Editing a minibinder against a bacterial DUF1330 domain-containing protein

The target is a bacterial DUF1330 domain-containing protein: MPKVLFSMTYVIDPEHLDEYREVVRRLKGIYAEEGIEYHVFEGKNHEFTELTIYPSKEEFDSSEDRLLERNDYSDYIERINRMARDVRYQTLHEIEL

The starting binder is: NEEELSEEEKAEVIDEFNKLKYFIIILLHKRGNASDEQVEKVLKKYLSPDLLKISPDELKKESKKILKEVLKEIDEEENQ

Here is the predicted structure of the unmutated complex.
Amino acid sequence: MPKVLFSMTYVIDPEHLDEYREVVRRLKGIYAEEGIEYHVFEGKNHEFTELTIYPSKEEFDSSEDRLLERNDYSDYIERINRMARDVRYQTLHEIEL
Amino acid sequence: NEEELSEEEKAEVIDEFNKLKYFIIILLHKRGNASDEQVEKVLKKYLSPDLLKISPDELKKESKKILKEVLKEIDEEENQ
């Protein structure tokens, strides 16, 4: 089944790096509980890309209903929003090869 | 009305309002593939200043309704 990838790319100012690392560590645990693959990559100048990979379009479409009911999830997402600058988004669909 | 909410409740309402705004933005980009112009239009449609005047508990309930309606609009556009 074709996977779906959602990415967010943003800059985290240095004063937020310790909090940011803790938040994404917690998010990794939440995504693991929900069966969602999660990776965070750091580029130059504290630019980060977080990737979520859903096993199917059905899981991609339905996952938000489950995640939004979790208060811990919503708090961590909001904390990233406060820390992040210059956010860019991308949704990609796996092609069958 | 400011006189109806404590200072703690006002801060909590502002926090909940910002959470709602951020989630709408994420959903529109993630599921809706929206442009910045489309995001602004949806934010104007759903984020009334009156939302800052209701209790935090009422805003949490209203936020769930708003997010479901945003998802519904995204799904309707996908099917067209």

Every structure and outcome here comes from computation, and none has been measured.

1. D15Q+L27R+K30Y alters the binder's first helix. Asp15 forms a salt bridge with target Arg82 but lies near target Glu78, and Leu27 rests on target Glu64. Lys30 lies against target Phe6, Tyr54 and Phe60, pairs with Glu64, and hydrogen-bonds to Tyr54 and, through backbone, Thr91. What is the binding verdict? Prediction: unfavorable, with far weaker binding expected, so the starting design remains the running best. The variant has no reliable placement on the target. Losing the lysine's network is a likely cause, though the edits are not separated.

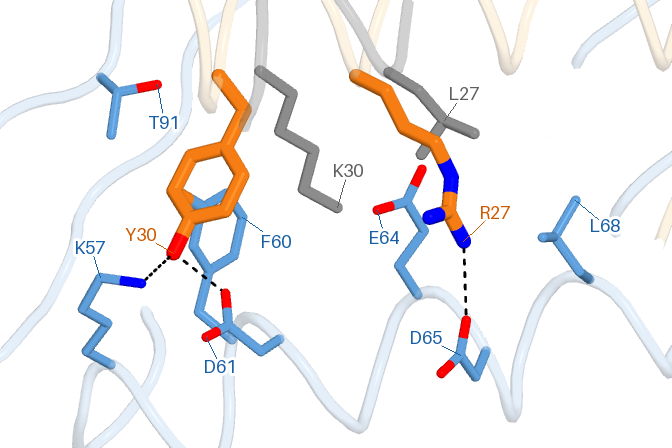
K30Y and L27R near target Phe60, Glu64 and Thr91, with old side chains gray, new ones orange and target residues blue. Each close-up shows one of several predicted models, with close polar atoms joined by dashes; the text goes by what most predictions agree on, which may be fewer bonds.

2. Y22T+E37K replaces binder Tyr22, which leans on target Ile77, Glu78 and Asn81, and Glu37, which has no lasting contact from its place in helix 2. Does this compromise recognition of the target? Prediction: no, modelled recognition improves, and both edits are carried forward. Thr22 hydrogen-bonds to target Glu78 and Asn81, while Lys37 stays unengaged. A small hydroxyl side chain probably suits these polar partners better than a bulky ring.

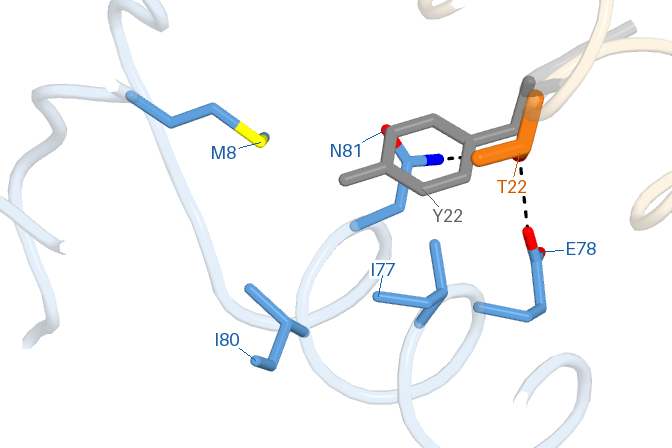
Y22T beside target Ile77, Glu78 and Asn81.

3. D15A+N18D+K30E changes binder Asp15, now near target Asp75; Asn18, which grazes target Glu78; and Lys30, set between the target's aromatic rings and Glu64. Is the variant better, worse or tied? Prediction: far worse, and it is dropped. No convincing complex emerges. A glutamate at position 30 would face target Glu64, plausibly turning attraction into repulsion, and Asp18 may add more.

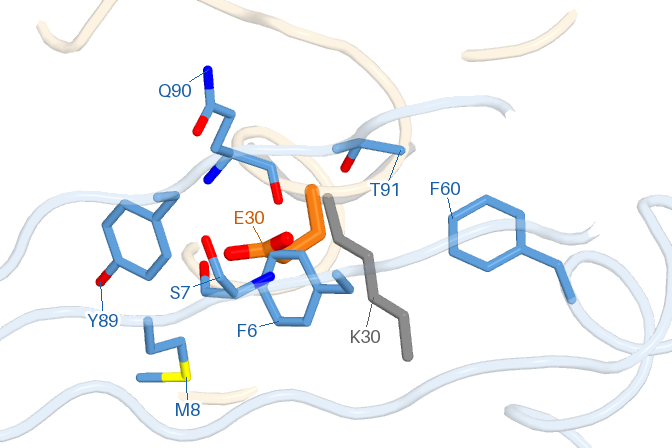
K30E laid onto the earlier design's pose, near target Phe6, Phe60 and Thr91.

4. K10I+T22F replaces binder Lys10, which holds no steady contact, and Thr22, the hydrogen-bond partner of target Glu78 and Asn81. Can the variant out-bind the running best? Prediction: no, it is expected to fall short. Phe22 settles against target Ile77 and Asn81, and Ile10 finds no partner. The ring's nonpolar contacts apparently fail to repay the lost hydrogen bonds.

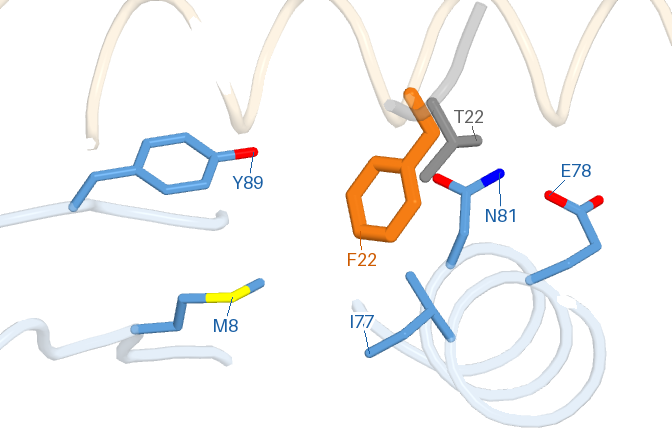
T22F beside target Ile77, Glu78 and Asn81.

5. F23W+K30M enlarges binder Phe23, nestled among target Leu68, Tyr73, Ser74 and Ile77, and removes the charge that links Lys30 to target Glu64. Is this a gain-of-binding variant? Prediction: no, it loses computed binding and is set aside. Trp23 reaches target Leu67 and hydrogen-bonds to Ser74. Met30 keeps its aromatic neighbors but forfeits the salt bridge and the hydrogen bond to target Tyr54. Nonpolar contact alone may be insufficient there, although the larger Trp23 could also be responsible.

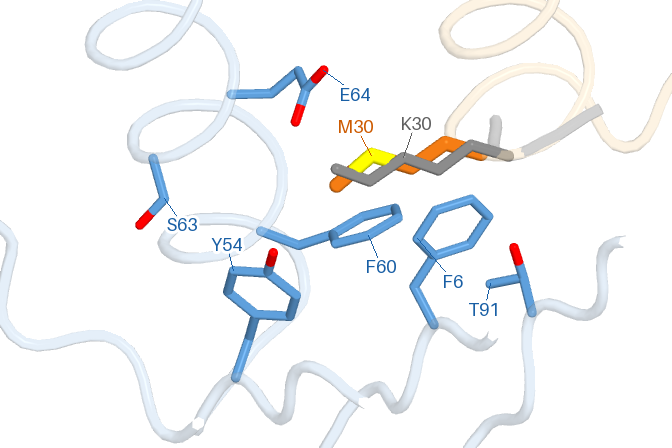
K30M among target Phe6, Tyr54, Phe60 and Glu64.

6. D75E lengthens the binder's own Asp75, a helix 4 residue without a stable target contact. Does it improve complementarity at the interface? Prediction: no, modelled binding is about the same, and the edit is not kept. The glutamate is equally uninvolved, as might be expected of a conservative swap away from the contact surface.

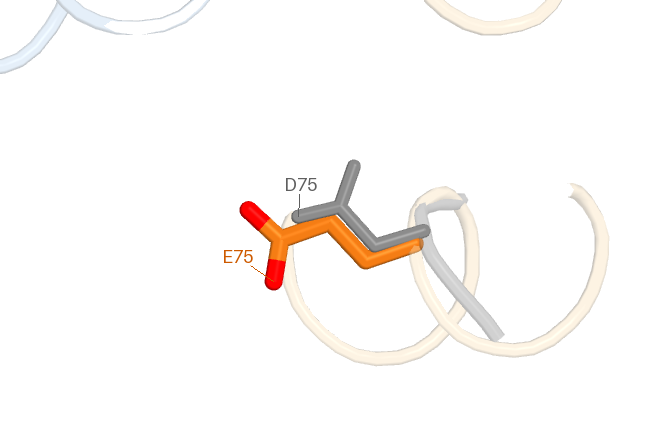
D75E on the binder, with no target residue near enough to draw.

7. N18D+K19V+L67F changes binder Asn18, at the edge of target Glu78; Lys19, lying along target Ser74, Asp75 and Glu78; and helix 4's Leu67, against target Leu68. What is the binding verdict? Prediction: unfavorable, with much weaker binding expected. Asp18 puts a negative charge near target Glu78, Val19 touches only that glutamate, and binder Thr22 loses its hydrogen bond to it. Phe67 adds contact with target Glu64. Adding an acid while removing a lysine probably suits this acidic target helix poorly.

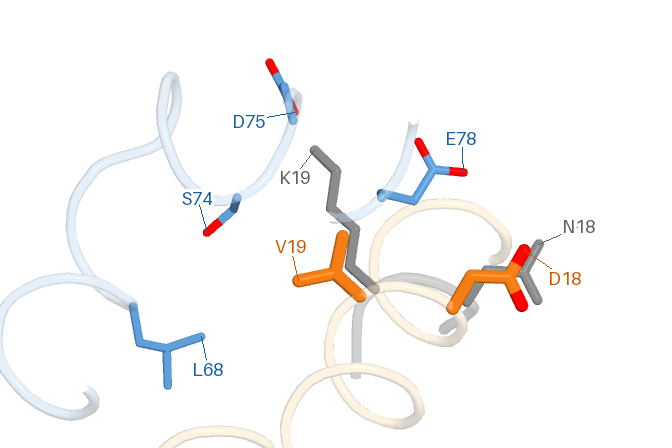
K19V and N18D facing target Ser74, Asp75 and Glu78.

8. I25F replaces binder Ile25, which only brushes Tyr89 on a target strand. Does it compromise recognition? Prediction: yes, computed recognition suffers, so isoleucine stays. Phe25 makes fuller contact with target Tyr89, but binder Ile26 loses its contact with target Phe6. The ring may gain its own contact by displacing its neighbor.

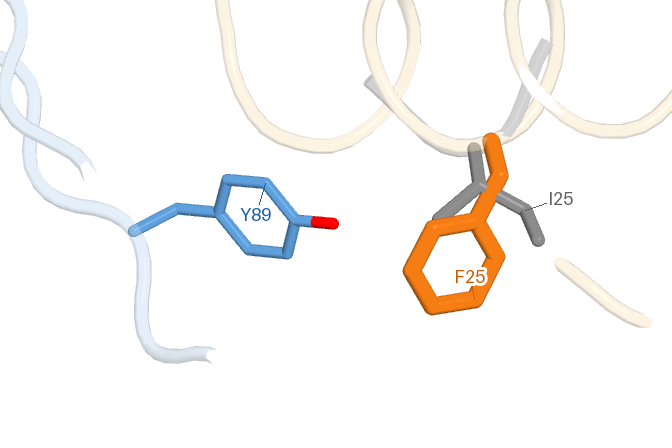
I25F next to target Tyr89.

9. L27N+H29D+E78R changes binder Leu27, on target Glu64; His29, on target Tyr89; and the binder's Glu78, which forms a salt bridge from helix 4 to target Lys57. Which tag fits: better, worse or tie? Prediction: worse by a wide margin. The binder cannot be placed with confidence. Arg78 might repel target Lys57, and the shorter polar residues might give up helix 1 contacts, but their shares are unknown.

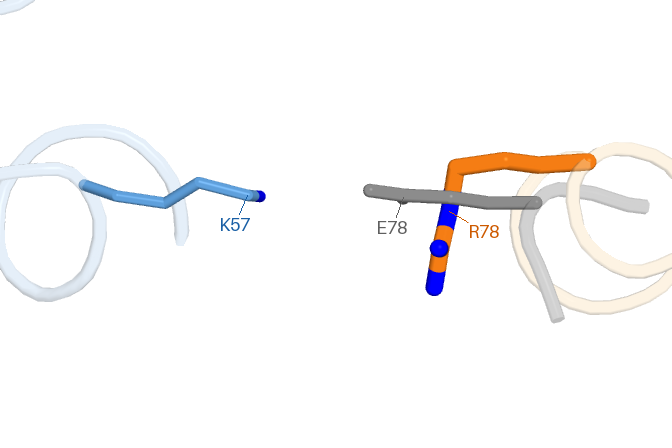
E78R laid onto the earlier design's pose, beside target Lys57.

10. N18K+I26V+K64N alters binder Asn18, just within reach of target Glu78; Ile26, against target Phe6; and helix 4's Lys64, paired with target Glu69. Can it out-bind the running best? Prediction: no, it is expected to fall far short. The model yields no dependable arrangement. Trimming the Phe6 contact and removing a salt bridge could both contribute, and an effect of Lys18 cannot be excluded.

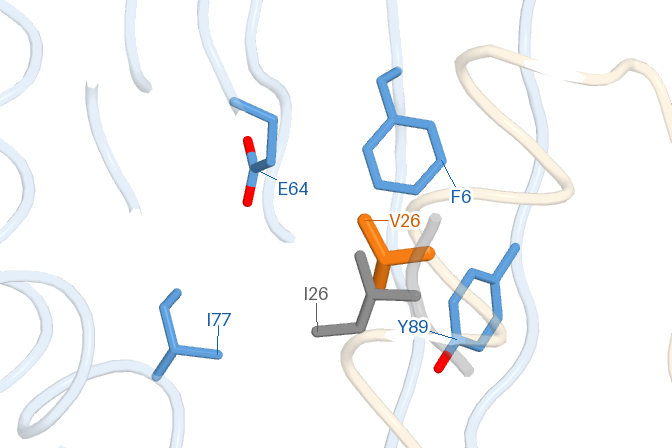
I26V near target Phe6, Ile77 and Tyr89.

11. D15Y replaces binder Asp15, which sits close to the like charge of target Asp75. Should it count as a gain-of-binding variant? Prediction: yes, it gains modelled binding and becomes the running best. Tyr15 hydrogen-bonds to target Asp75 and lies against both it and Glu78. Binder Lys19 trades its packing against Asp75 for a hydrogen bond to target Ser74. This lone edit likely helps by replacing repulsion with a hydrogen-bond donor and a broad contact surface.

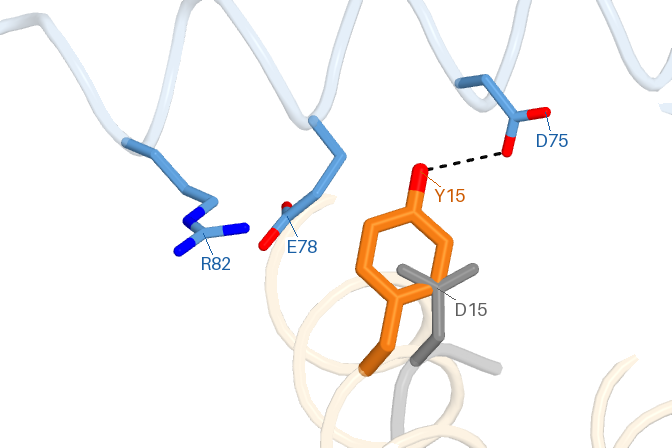
D15Y beside target Asp75, Glu78 and Arg82.

12. Y15K+T22F+V42M changes binder Tyr15, hydrogen-bonded to target Asp75; Thr22, bonded to target Glu78 and Asn81; and Val42, uninvolved in helix 2. Does it improve complementarity? Prediction: no, computed binding worsens greatly. Lys15 touches target Glu78 but approaches the positive Arg82. Phe22 meets target Met8, Ile77 and Asn81, and Met42 has no steady partner. Binder Lys30 and Arg31 also shed contacts, suggesting that the disturbance extends along helix 1 beyond the lost hydrogen bonds.

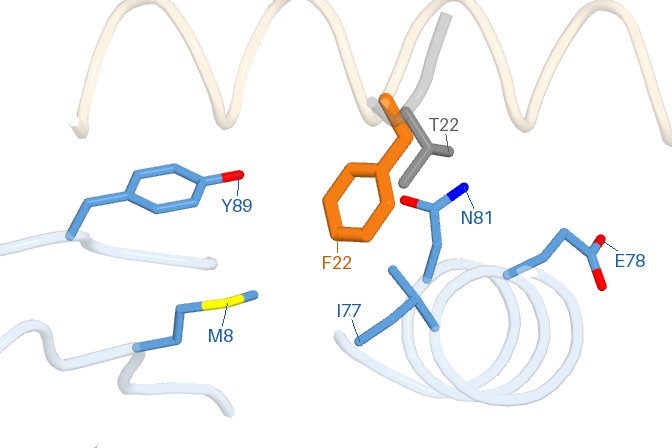
T22F among target Met8, Ile77 and Asn81.

13. Y15R+F23Y+R31Q replaces binder Tyr15, on target Asp75 and Glu78; Phe23, in the patch around target Leu68 and Ile77; and Arg31, which touches target Phe60 and pairs with Asp61. What is the binding verdict? Prediction: unfavorable, with weaker binding expected. Arg15 makes no lasting contact, and Tyr23 retains only target Leu68 and Tyr73. Gln31 hydrogen-bonds to the backbone of target Phe60 but loses the salt bridge. Each position gives something up, so the cost may be shared.

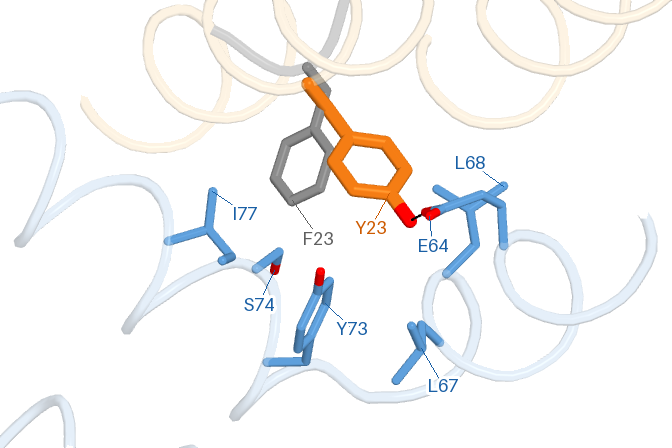
F23Y near target Leu68, Tyr73, Ser74 and Ile77.

14. L27V+L28A+L71I edits three binder leucines: Leu27 rests on target Glu64, Leu28 has no stable partner, and Leu71 in helix 4 skims target Asp65 and Leu68. Does this compromise recognition? Prediction: no, modelled recognition improves, and all three edits are kept. Val27 largely withdraws from target Glu64, Ile71 moves against it, and binder Arg31 gains a salt bridge to it. The smaller side chains may make room for that pairing, though no edit is tested alone.

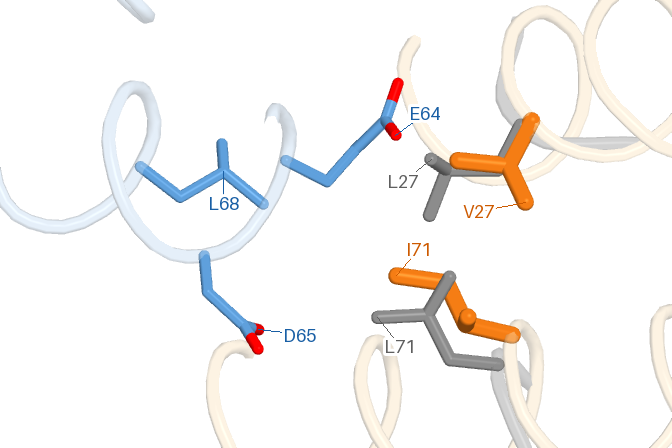
L71I and L27V around target Glu64, Asp65 and Leu68.

15. K19H+H29Y+K68R changes binder Lys19, which hydrogen-bonds to target Ser74, pairs with Asp75 and touches Glu78; His29, on target Tyr89; and helix 4's Lys68, grazing target Asp65. Is it better, worse or a tie? Prediction: much worse. His19 retains only a touch on target Ser74, Tyr29 stays on Tyr89, and Arg68 forms a salt bridge with target Glu69. That new pair probably cannot offset losing the long, charged side chain at position 19.

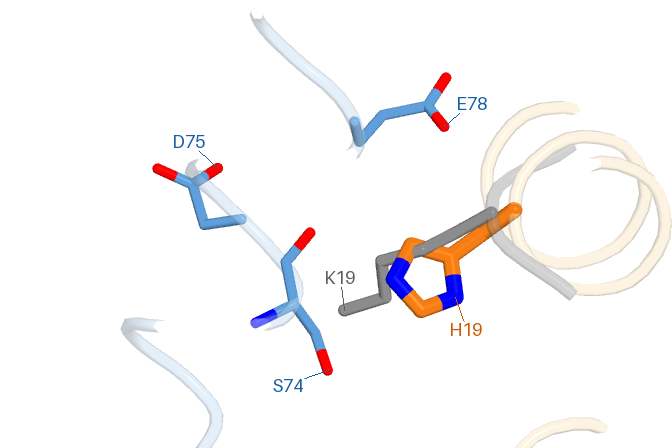
K19H facing target Ser74, Asp75 and Glu78.

16. Y15F+I26L removes the hydroxyl from binder Tyr15, which hydrogen-bonds to target Asp75 and also touches Glu78 and Arg82, and reshapes Ile26 against target Phe6. Can the variant out-bind the running best? Prediction: no, its computed binding falls far short. Phe15 still meets target Asp75 and Glu78, but the hydrogen bond and Arg82 contact disappear. Leu26 touches target Phe6 and Tyr89. The missing hydroxyl is a plausible cause, although leucine's different branching may matter too.

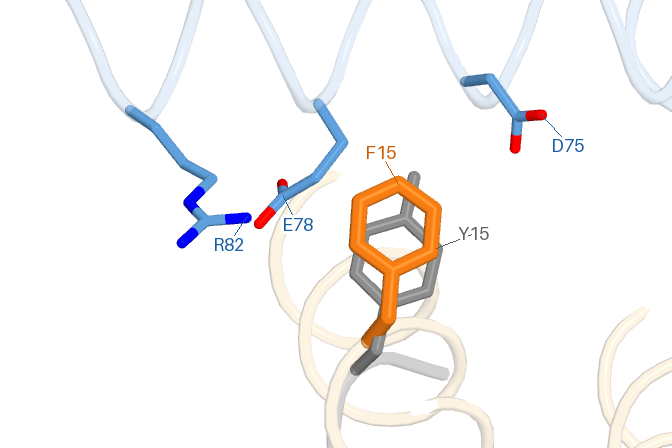
Y15F beside target Asp75, Glu78 and Arg82.

17. F23L+I26Q+K60Q replaces binder Phe23, on target Leu68, Tyr73, Ser74 and Ile77; Ile26, on target Phe6; and Lys60, unengaged in helix 4. Is this a gain-of-binding variant? Prediction: yes, it is expected to gain binding, and all three edits are carried forward. Leu23 keeps its patch except for target Tyr73, and Gln26 still meets Phe6. Gln60 hydrogen-bonds to target Asn71, binder Lys64 bonds to Asn71 and the backbone of target Glu69, and binder Lys68 pairs with Glu69. Closer engagement of helix 4 may explain the gain, but the credit belongs to the set.

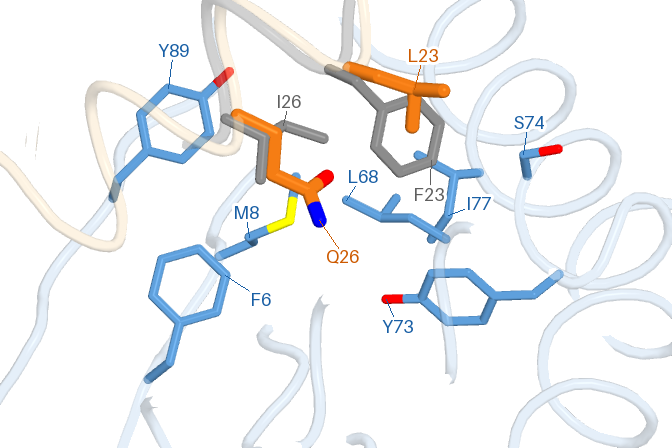
F23L and I26Q near target Phe6, Leu68, Ser74 and Ile77.

18. Y15S+K30A+K64L changes binder Tyr15, bonded to target Asp75; Lys30, held by target Glu64 and the aromatic cluster; and Lys64, bonded to target Glu69 and Asn71. Does it improve complementarity? Prediction: no, modelled binding worsens sharply, and the running best stands. None of the new residues holds a steady contact, and the binder docks differently. Removing three polar attachments at once probably leaves too little to fix its orientation.

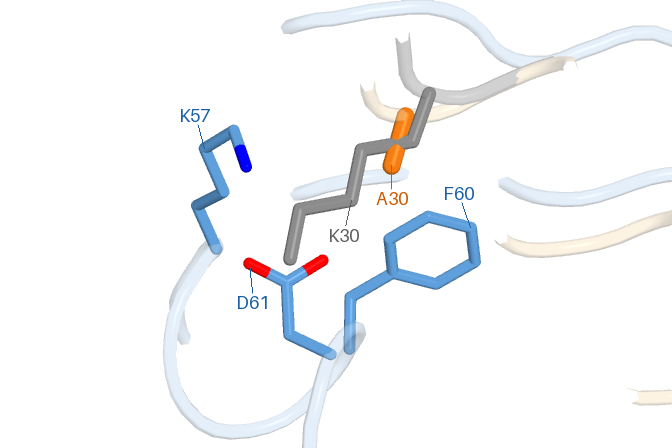
K30A with the old binder laid onto the new pose, near target Lys57, Phe60 and Asp61.

The best design overall comes from step 17. It carries D15Y+Y22T+F23L+I26Q+L27V+L28A+E37K+K60Q+L71I and is predicted to bind far better than the start, with a confidently modelled interface.

Its sequence is: NEEELSEEEKAEVIYEFNKLKTLIIQVAHKRGNASDKQVEKVLKKYLSPDLLKISPDELQKESKKILKEVIKEIDEEENQ

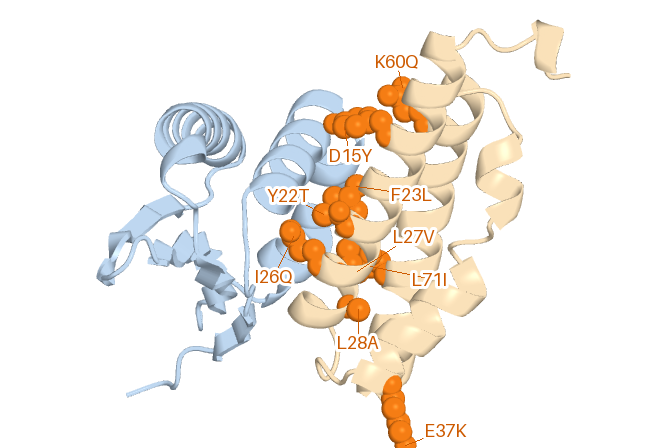
The whole final complex, with the target pale blue, the binder pale orange and side chains that differ from the start as orange spheres.

The predictions favor a binder whose first helix offers positive charges and hydrogen-bond donors to a largely acidic surface. Facing the target helix from Ser74 to Arg82, they favor tyrosine at binder position 15, the only gain shown by a single edit, along with lysine at 19 and a small hydroxyl residue, threonine, at 22. Lysine at 30 appears central, laying its chain against target Phe6, Tyr54 and Phe60 while its charge meets Glu64. Arginine at 31 pairs with target Asp61 and Glu64.

Moderate-sized side chains appear sufficient for the packing: binder Leu23 against target Leu68 and Ile77, Gln26 against target Phe6, and His29 against target Tyr89. In helix 4, binder Leu67 covers target Leu68, while Gln60, Lys64 and Lys68 supply polar partners for target Glu69 and Asn71.

The predictions disfavor acids at binder positions 15, 18 and 30, aromatic rings at 22 and 25, and any tested replacement of Tyr15, Lys19, Lys30 or Arg31. Most of these warnings come from combined edits, so they are firmer as a pattern than as verdicts on single residues.